# Substitutions in a minibinder against a bacterial DUF3168 domain-containing protein

The target is a bacterial DUF3168 domain-containing protein.

Target sequence: MDIIQIADALAAKLITGTFSYSFTPVRTVFPNFELKELAALKVTVVPRSVDSSVVTRVSEQDDYSIDIGIQKKLTADYETETVALISFVTEIKDFLKLKHLTMTTRVAIWINTKIDPIYSREHLAGDNVFTSVITVTYRMVG

Starting binder sequence: SREEALRASRELIRQFEEIAQKFPPEMAIAQFAREYRRAMERKFELAPNDQASLELIYRQFKPLYEKVKREADRQLAAQ

Folding the sequences together gives this model.
């Protein structure tokens, strides 16, 4: 199942990086946390979508989008912590740029990374939770 | 203990290189093993030198090692 293999490879790639926050990414199809769990930073890797298109008469390409969810309940200095978490999200975006995902027999080609919005104003205002979703797209041909 | 965590992690780093040495360097399996070894080494150089930090790194890389080991064993059995 290609999108699961790609999500697992993305989680493995994230483990190899060094970031301003320490985390262990969790690949899941059910990214659901209670507010008490969000006292600690949570980073999830979640399959999002597959977009198939025709490249030639006999071939197609599949674009797989994976969401990296970053959530943390803010504690005290909300402005400072929010700025630090935005910087952390940006570090992940920059780390993934131009990096393909090598799997045992195939390669998933990095196409783009999108973060929009940079964080959820609704979650911050409603629950004091920083929530950001990084959507990363990888391409496989064949 | 911190010493046990350090010893376990150094052994895991050595084990990644052992897998890589069983294959030509251009093969994907050798490249995975060396990429993970180098990443684990970098994390140890940068991490606080305490038991919790060392154990976290070990827990992150142990599953990656087990996956690479299974695939390496599968490929060697197919030779």

All structures and outcomes described here are computed predictions, and none comes from an experiment.

Round 1. The binder receives asparagine in place of both Phe32 and Ala39, and lysine in place of Gln60. The combination is computed to be strongly unfavorable. In the starting design, Phe32 rests on target Thr102 and Met103, Ala39 sits against target Thr16, and Gln60 hydrogen-bonds to target Thr24 and the Phe23 backbone. The variant has no reliable bound arrangement. Making two packing residues polar while changing a hydrogen-bonding partner plausibly disturbs all three sites, so the start remains the working design.

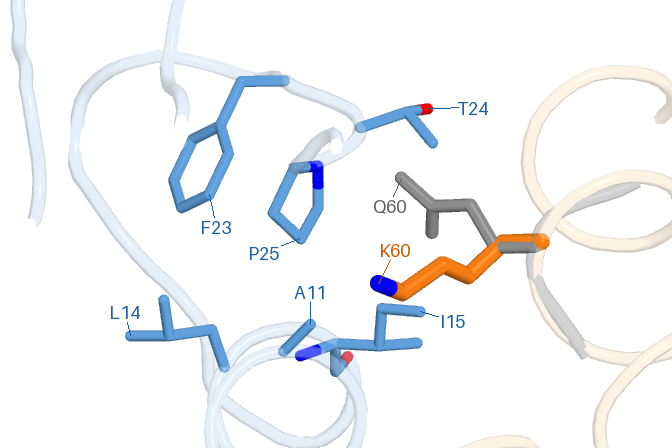
Lysine in place of Gln60, overlaid on the earlier pose near target Ile15, Phe23 and Thr24, with the old side chain gray, the new one orange and target residues blue. The close-ups each come from a single predicted structure, whose polar contacts are dashed; a bond that most other predictions lack is treated as absent in the text.

Round 2. Methionine in place of binder Glu35 is computed to be unfavorable by a wide margin. The glutamate, on helix 2, forms a salt bridge with target Lys13, and without it the binder cannot be placed with confidence. Methionine has a similar reach but no charge, which suggests that the charge pairing matters.

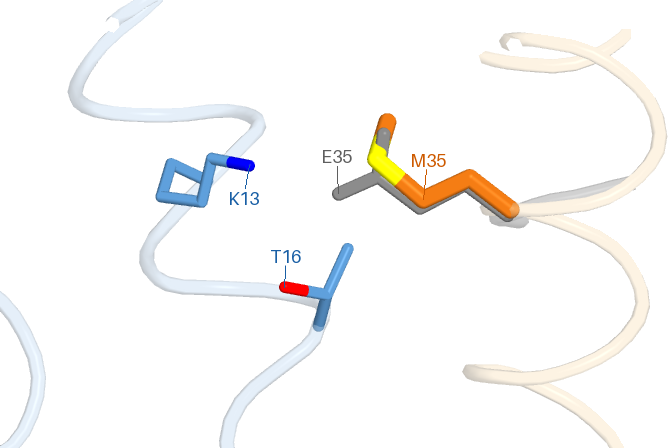
Methionine in place of Glu35, overlaid on the earlier pose beside target Lys13 and Thr16.

Round 3. Glutamate in place of binder Asp73 is computed to be about neutral. Neither acid makes a lasting target contact from this helix 3 position. Elsewhere, binder Leu46 stops packing against target Thr18, at no evident cost. The substitution is not kept.

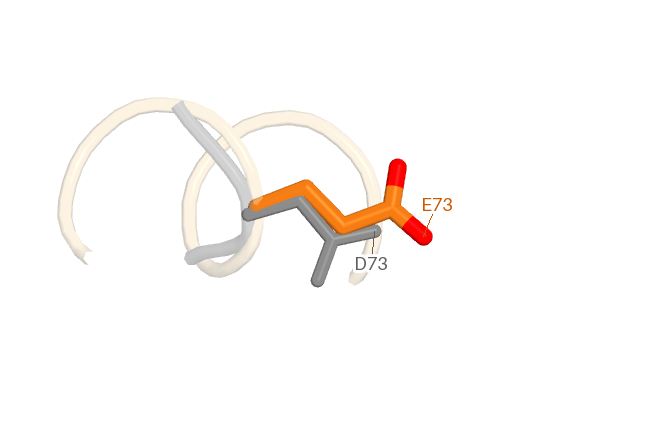
Glutamate in place of Asp73, with no target residue close enough to show.

Round 4. Isoleucine in place of binder Leu64 is computed to be strongly favorable, and it joins the working design. Both isomers reach from helix 3 to target Ala12 and Ile15, so the contact changes lie elsewhere. Binder Ala28 now meets target Thr105 and Arg106, and binder Ile29 forms a backbone-to-backbone hydrogen bond with target Thr104, while binder Leu46 loses its packing against target Thr18. The different branching may let this particular binder settle closer to the target's Thr104 loop.

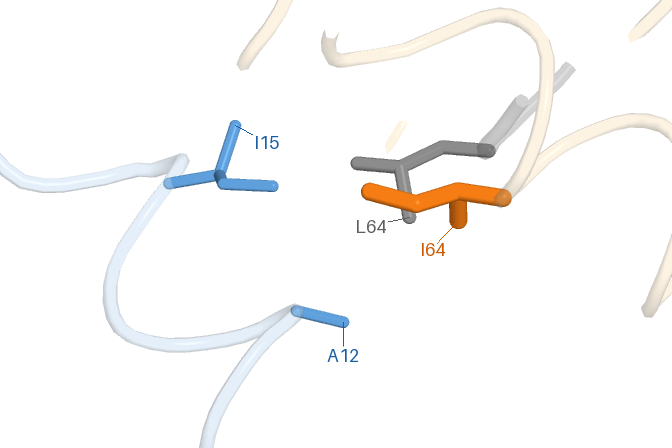
Isoleucine in place of Leu64, beside target Ala12 and Ile15.

Round 5. With phenylalanine in place of binder Leu56, the computed outcome is essentially unchanged. The leucine only grazes target Ser22 and Thr24, and the ring likewise skims target Phe23 and Thr24, so extra bulk seems to find little to cover. Binder Tyr36 gains a hydrogen bond to the target Ala12 backbone, but the working design keeps Leu56.

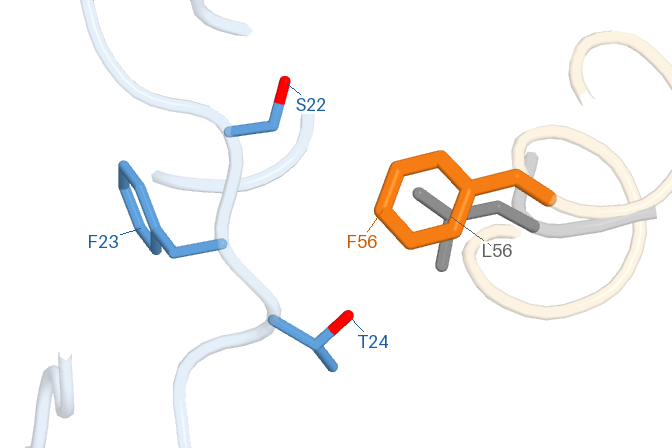
Phenylalanine in place of Leu56, near target Ser22, Phe23 and Thr24.

Round 6. Binder helix 2 takes phenylalanine in place of Tyr36 and glycine in place of Lys43, a pair computed to be highly unfavorable. Tyr36 lies against target Ala12 and Thr16 and hydrogen-bonds to the target Lys13 backbone. Lys43 bonds to the backbone of target Ile15 and Gly17 and leans on Thr16. No dependable complex emerges. Both substitutions remove hydrogen-bond donors, and glycine can also loosen a helix, so either could be responsible.

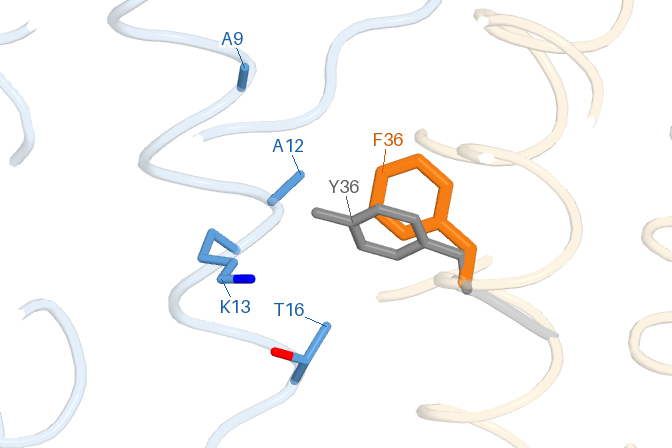
Phenylalanine in place of Tyr36, overlaid on the earlier pose near target Ala12, Lys13 and Thr16.

Round 7. The binder carries leucine in place of Tyr36, lysine in place of Glu71 and arginine in place of Gln75. Together they are computed to be strongly unfavorable. In the working design, Glu71 packs against target Thr104 and Thr105, which Gln75 only brushes. The variant's position is uncertain. Added positive charge near that loop may hurt, as may losing the tyrosine's ring and hydroxyl at the target helix.

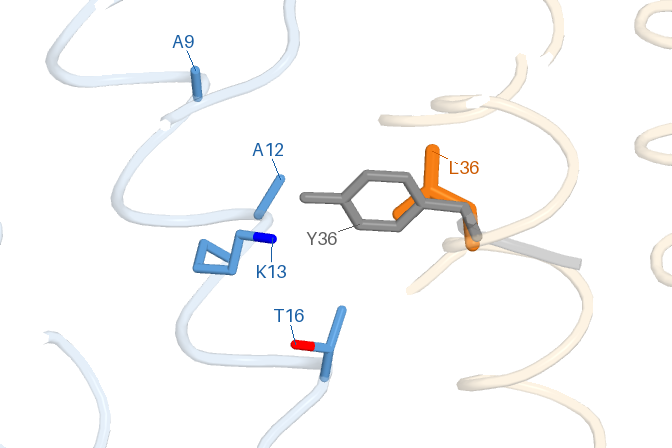
Leucine in place of Tyr36, near target Ala9, Ala12, Lys13 and Thr16.

Round 8. Isoleucine in place of binder Gln31 is computed to be very unfavorable. This helix 2 glutamine makes only glancing contact with target Thr102, yet the variant has no trustworthy placement. The contacts do not explain so large an effect.

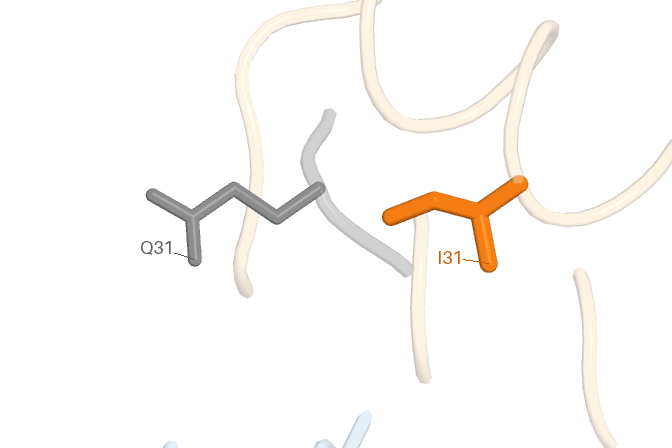
Isoleucine in place of Gln31, overlaid on the earlier pose, with no target residue in range.

Round 9. Leucine in place of Ala28 and valine in place of Tyr36, both on binder helix 2, are computed to be strongly unfavorable. Leu28 keeps alanine's contacts with target Thr105 and Arg106 and adds Val107, while binder Ile29 gains packing against target Thr104. Val36, however, holds none of the tyrosine's contacts. Binder Glu35 also loses a hydrogen bond to target Thr102, and binder Val68 and Glu71 lose packing against target Thr104 and Thr105, respectively. The short valine looks the likelier cause, though it is not tested alone.

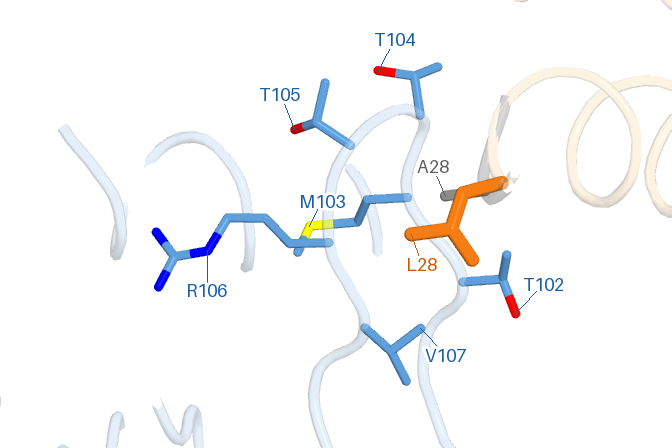
Leucine in place of Ala28, beside the target loop from Thr102 to Val107.

Round 10. The binder takes alanine in place of Glu17 and leucine in place of both Ala28 and Phe32. This set is computed to be unfavorable by a large margin. Glu17, on helix 1, has no stable target contact, whereas Ala28 and Phe32 together cover target Thr102 through Arg106. With no reliable complex to inspect, a poorer fit on that loop cannot be separated from an effect on the binder's own fold.

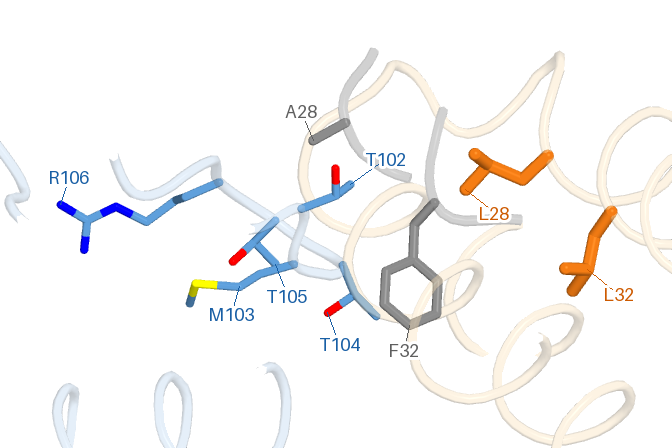
Leucine in place of both Phe32 and Ala28, overlaid on the earlier pose along target Thr102 to Arg106.

Round 11. Leucine in place of binder Phe32, with glutamate in place of binder Ser53, is computed to be favorable, and both are carried forward. Leu32 covers target Thr102, Met103 and Thr104 as the ring did, so this contact appears not to require an aromatic group. Position 53 makes no persistent contact before or after. Target Thr104 gains packing from binder Ile29 and a hydrogen bond to its backbone from binder Gln75. Meanwhile, binder Ala28 leaves target Arg106, and binder Glu35 and Tyr36 lose their hydrogen bonds to target Thr102 and Lys13. Neither substitution can take sole credit.

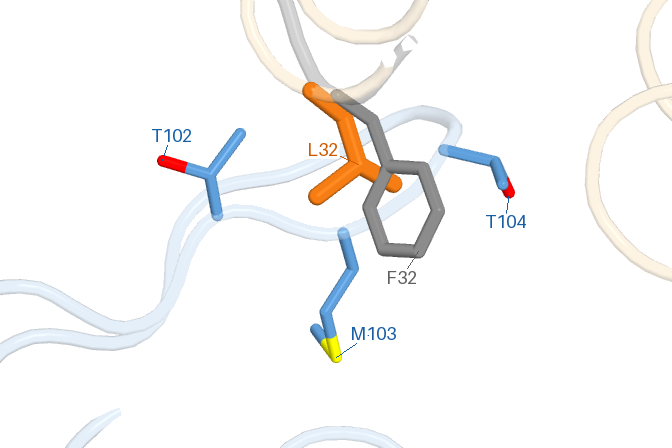
Leucine in place of Phe32, beside target Thr102, Met103 and Thr104.

Round 12. The binder receives leucine in place of Ala28, valine in place of Phe44 and leucine in place of Ile64. The trio is computed to be favorable and becomes part of the working design. Where Ala28 reaches only target Thr105, Leu28 spans Thr105, Arg106 and Val107. Position 44 has no lasting target contact, the restored Leu64 still meets target Ala12 and Ile15, and binder Gln75 loses its bond to target Thr104. Wider loop coverage is a plausible benefit, although Leu28 also appears in the unfavorable rounds 9 and 10, so its companions seem to matter.

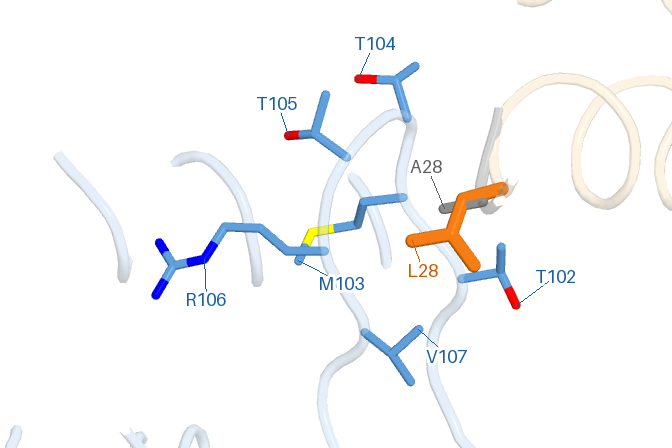
Leucine in place of Ala28, with target Thr102 through Val107.

Round 13. Threonine in place of Ala39, methionine in place of Leu64 and threonine in place of Glu71 are computed to be highly unfavorable for the binder. The original residues pack against target Thr16, the Ala12 and Ile15 pair, and Thr104, respectively. The variant finds no convincing position. Threonine may crowd the space that alanine fills, but three contact sites change at once.

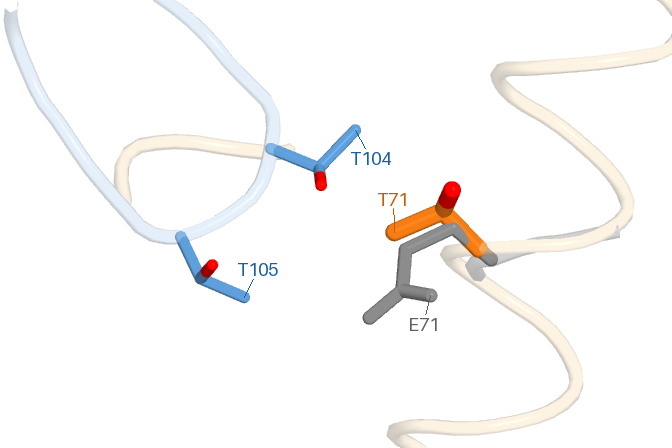
Threonine in place of Glu71, overlaid on the earlier pose near target Thr104 and Thr105.

Round 14. On its own, leucine in place of binder Phe61 is computed to be strongly unfavorable. Leucine still touches target Ile15 from helix 3, but binder Lys43 loses its backbone hydrogen bonds to target Ile15 and Gly17 and its packing against Thr16. New contacts from binder Leu28, Glu35 and Glu53 to target Thr102, Thr16 and Ser22, respectively, do not compensate. The larger ring may support the geometry that lets Lys43 reach its partners.

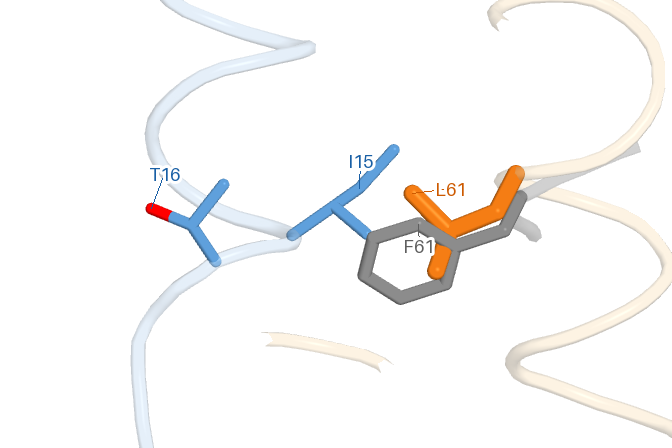
Leucine in place of Phe61, beside target Ile15 and Thr16.

Round 15. The binder takes tyrosine in place of Leu46, aspartate in place of Glu53 and asparagine in place of Leu64. The result is computed to be very unfavorable. Leu46 and Glu53 merely brush target Thr18 and Ser22, whereas Leu64 sits on target Ala12 and Ile15. A polar amide on that nonpolar patch is the natural suspect, but there is no dependable structure to confirm it.

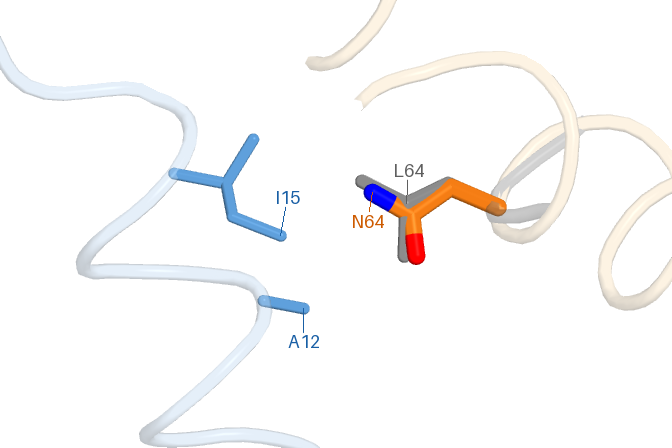
Asparagine in place of Leu64, overlaid on the earlier pose beside target Ala12 and Ile15.

Round 16. Phenylalanine in place of binder Leu28, paired with valine in place of binder Phe61, is computed to be strongly unfavorable. The bound arrangement becomes uncertain. A rigid ring may fit poorly where leucine lies along target Thr105 to Val107. Valine also shrinks the side chain facing target Ile15, and round 14 suggests that this could be costly by itself.

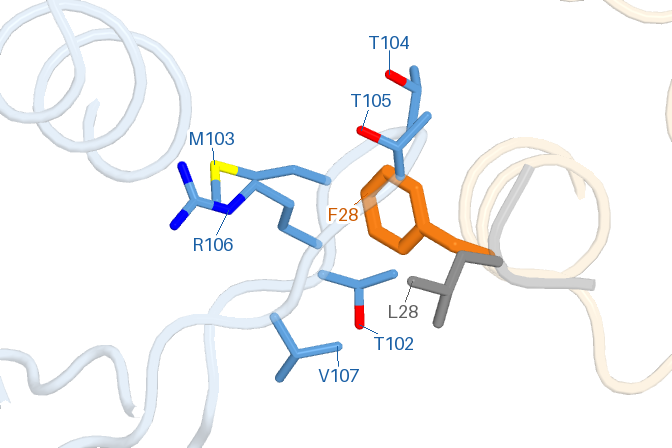
Phenylalanine in place of Leu28, overlaid on the earlier pose along target Thr102 to Val107.

Round 17. With isoleucine in place of binder Leu28 and aspartate in place of binder Tyr36, the outcome is computed to be highly unfavorable. The variant cannot be reliably positioned. Aspartate puts a short, charged group where a ring covers target Ala12 and Thr16, and isoleucine changes the shape presented to target Thr105 through Val107. Either could spoil the packing.

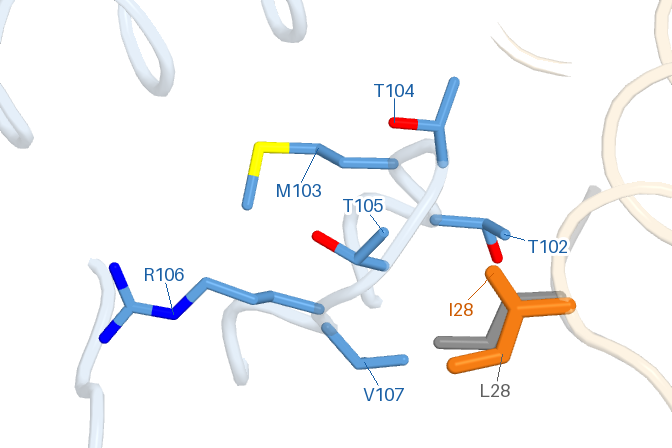
Isoleucine in place of Leu28, overlaid on the earlier pose along target Thr102 to Val107.

Round 18. Isoleucine in place of binder Arg74 is computed to be unfavorable by a wide margin. The helix 3 arginine just reaches target Thr105, and isoleucine makes no consistent contact. So small a change in contacts leaves the result unexplained.

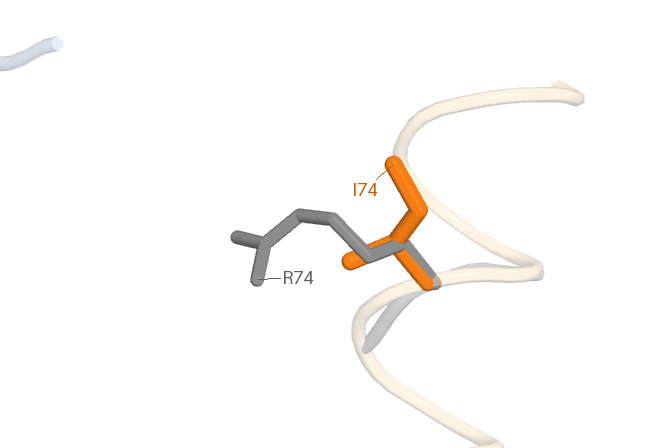
Isoleucine in place of Arg74, with the old binder overlaid on the new pose and no target residue in range.

The best design overall is the working design from round 12, computed to be far more favorable than the start and to have a confidently predicted interface. It carries leucine in place of both Ala28 and Phe32, valine in place of Phe44 and glutamate in place of Ser53.

Final binder sequence: SREEALRASRELIRQFEEIAQKFPPEMLIAQLAREYRRAMERKVELAPNDQAELELIYRQFKPLYEKVKREADRQLAAQ

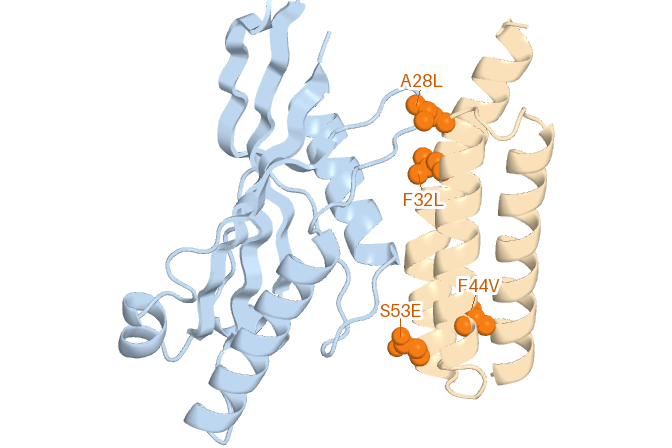
The whole final complex, with the target pale blue, the binder pale orange and side chains that differ from the start as orange spheres.

The predictions favor a binder whose helices 2 and 3 engage both the target helix around Ala12 to Thr16 and the target loop from Thr102 to Val107. Against the helix, they favor binder Tyr36, a small Ala39, a bulky Phe61 and a branched nonpolar residue at 64. Isoleucine there is much better in the starting background, although the best design has leucine. Against the loop, they favor binder Leu28 and Leu32, each adopted alongside other substitutions, with Glu71 resting on target Thr104.

The favored polar contacts pair binder Glu35 with target Lys13, binder Lys43 with the backbone of target Ile15 and Gly17, and binder Gln60 with target Thr24 and the Phe23 backbone.

In the binder, single substitutions argue against removing the charge at 35, shrinking Phe61, or putting isoleucine at 31 or 74. Combined substitutions argue, less directly, against replacing Tyr36, Lys43 or Glu71, and against placing polar side chains at the packing positions 32, 39 and 64.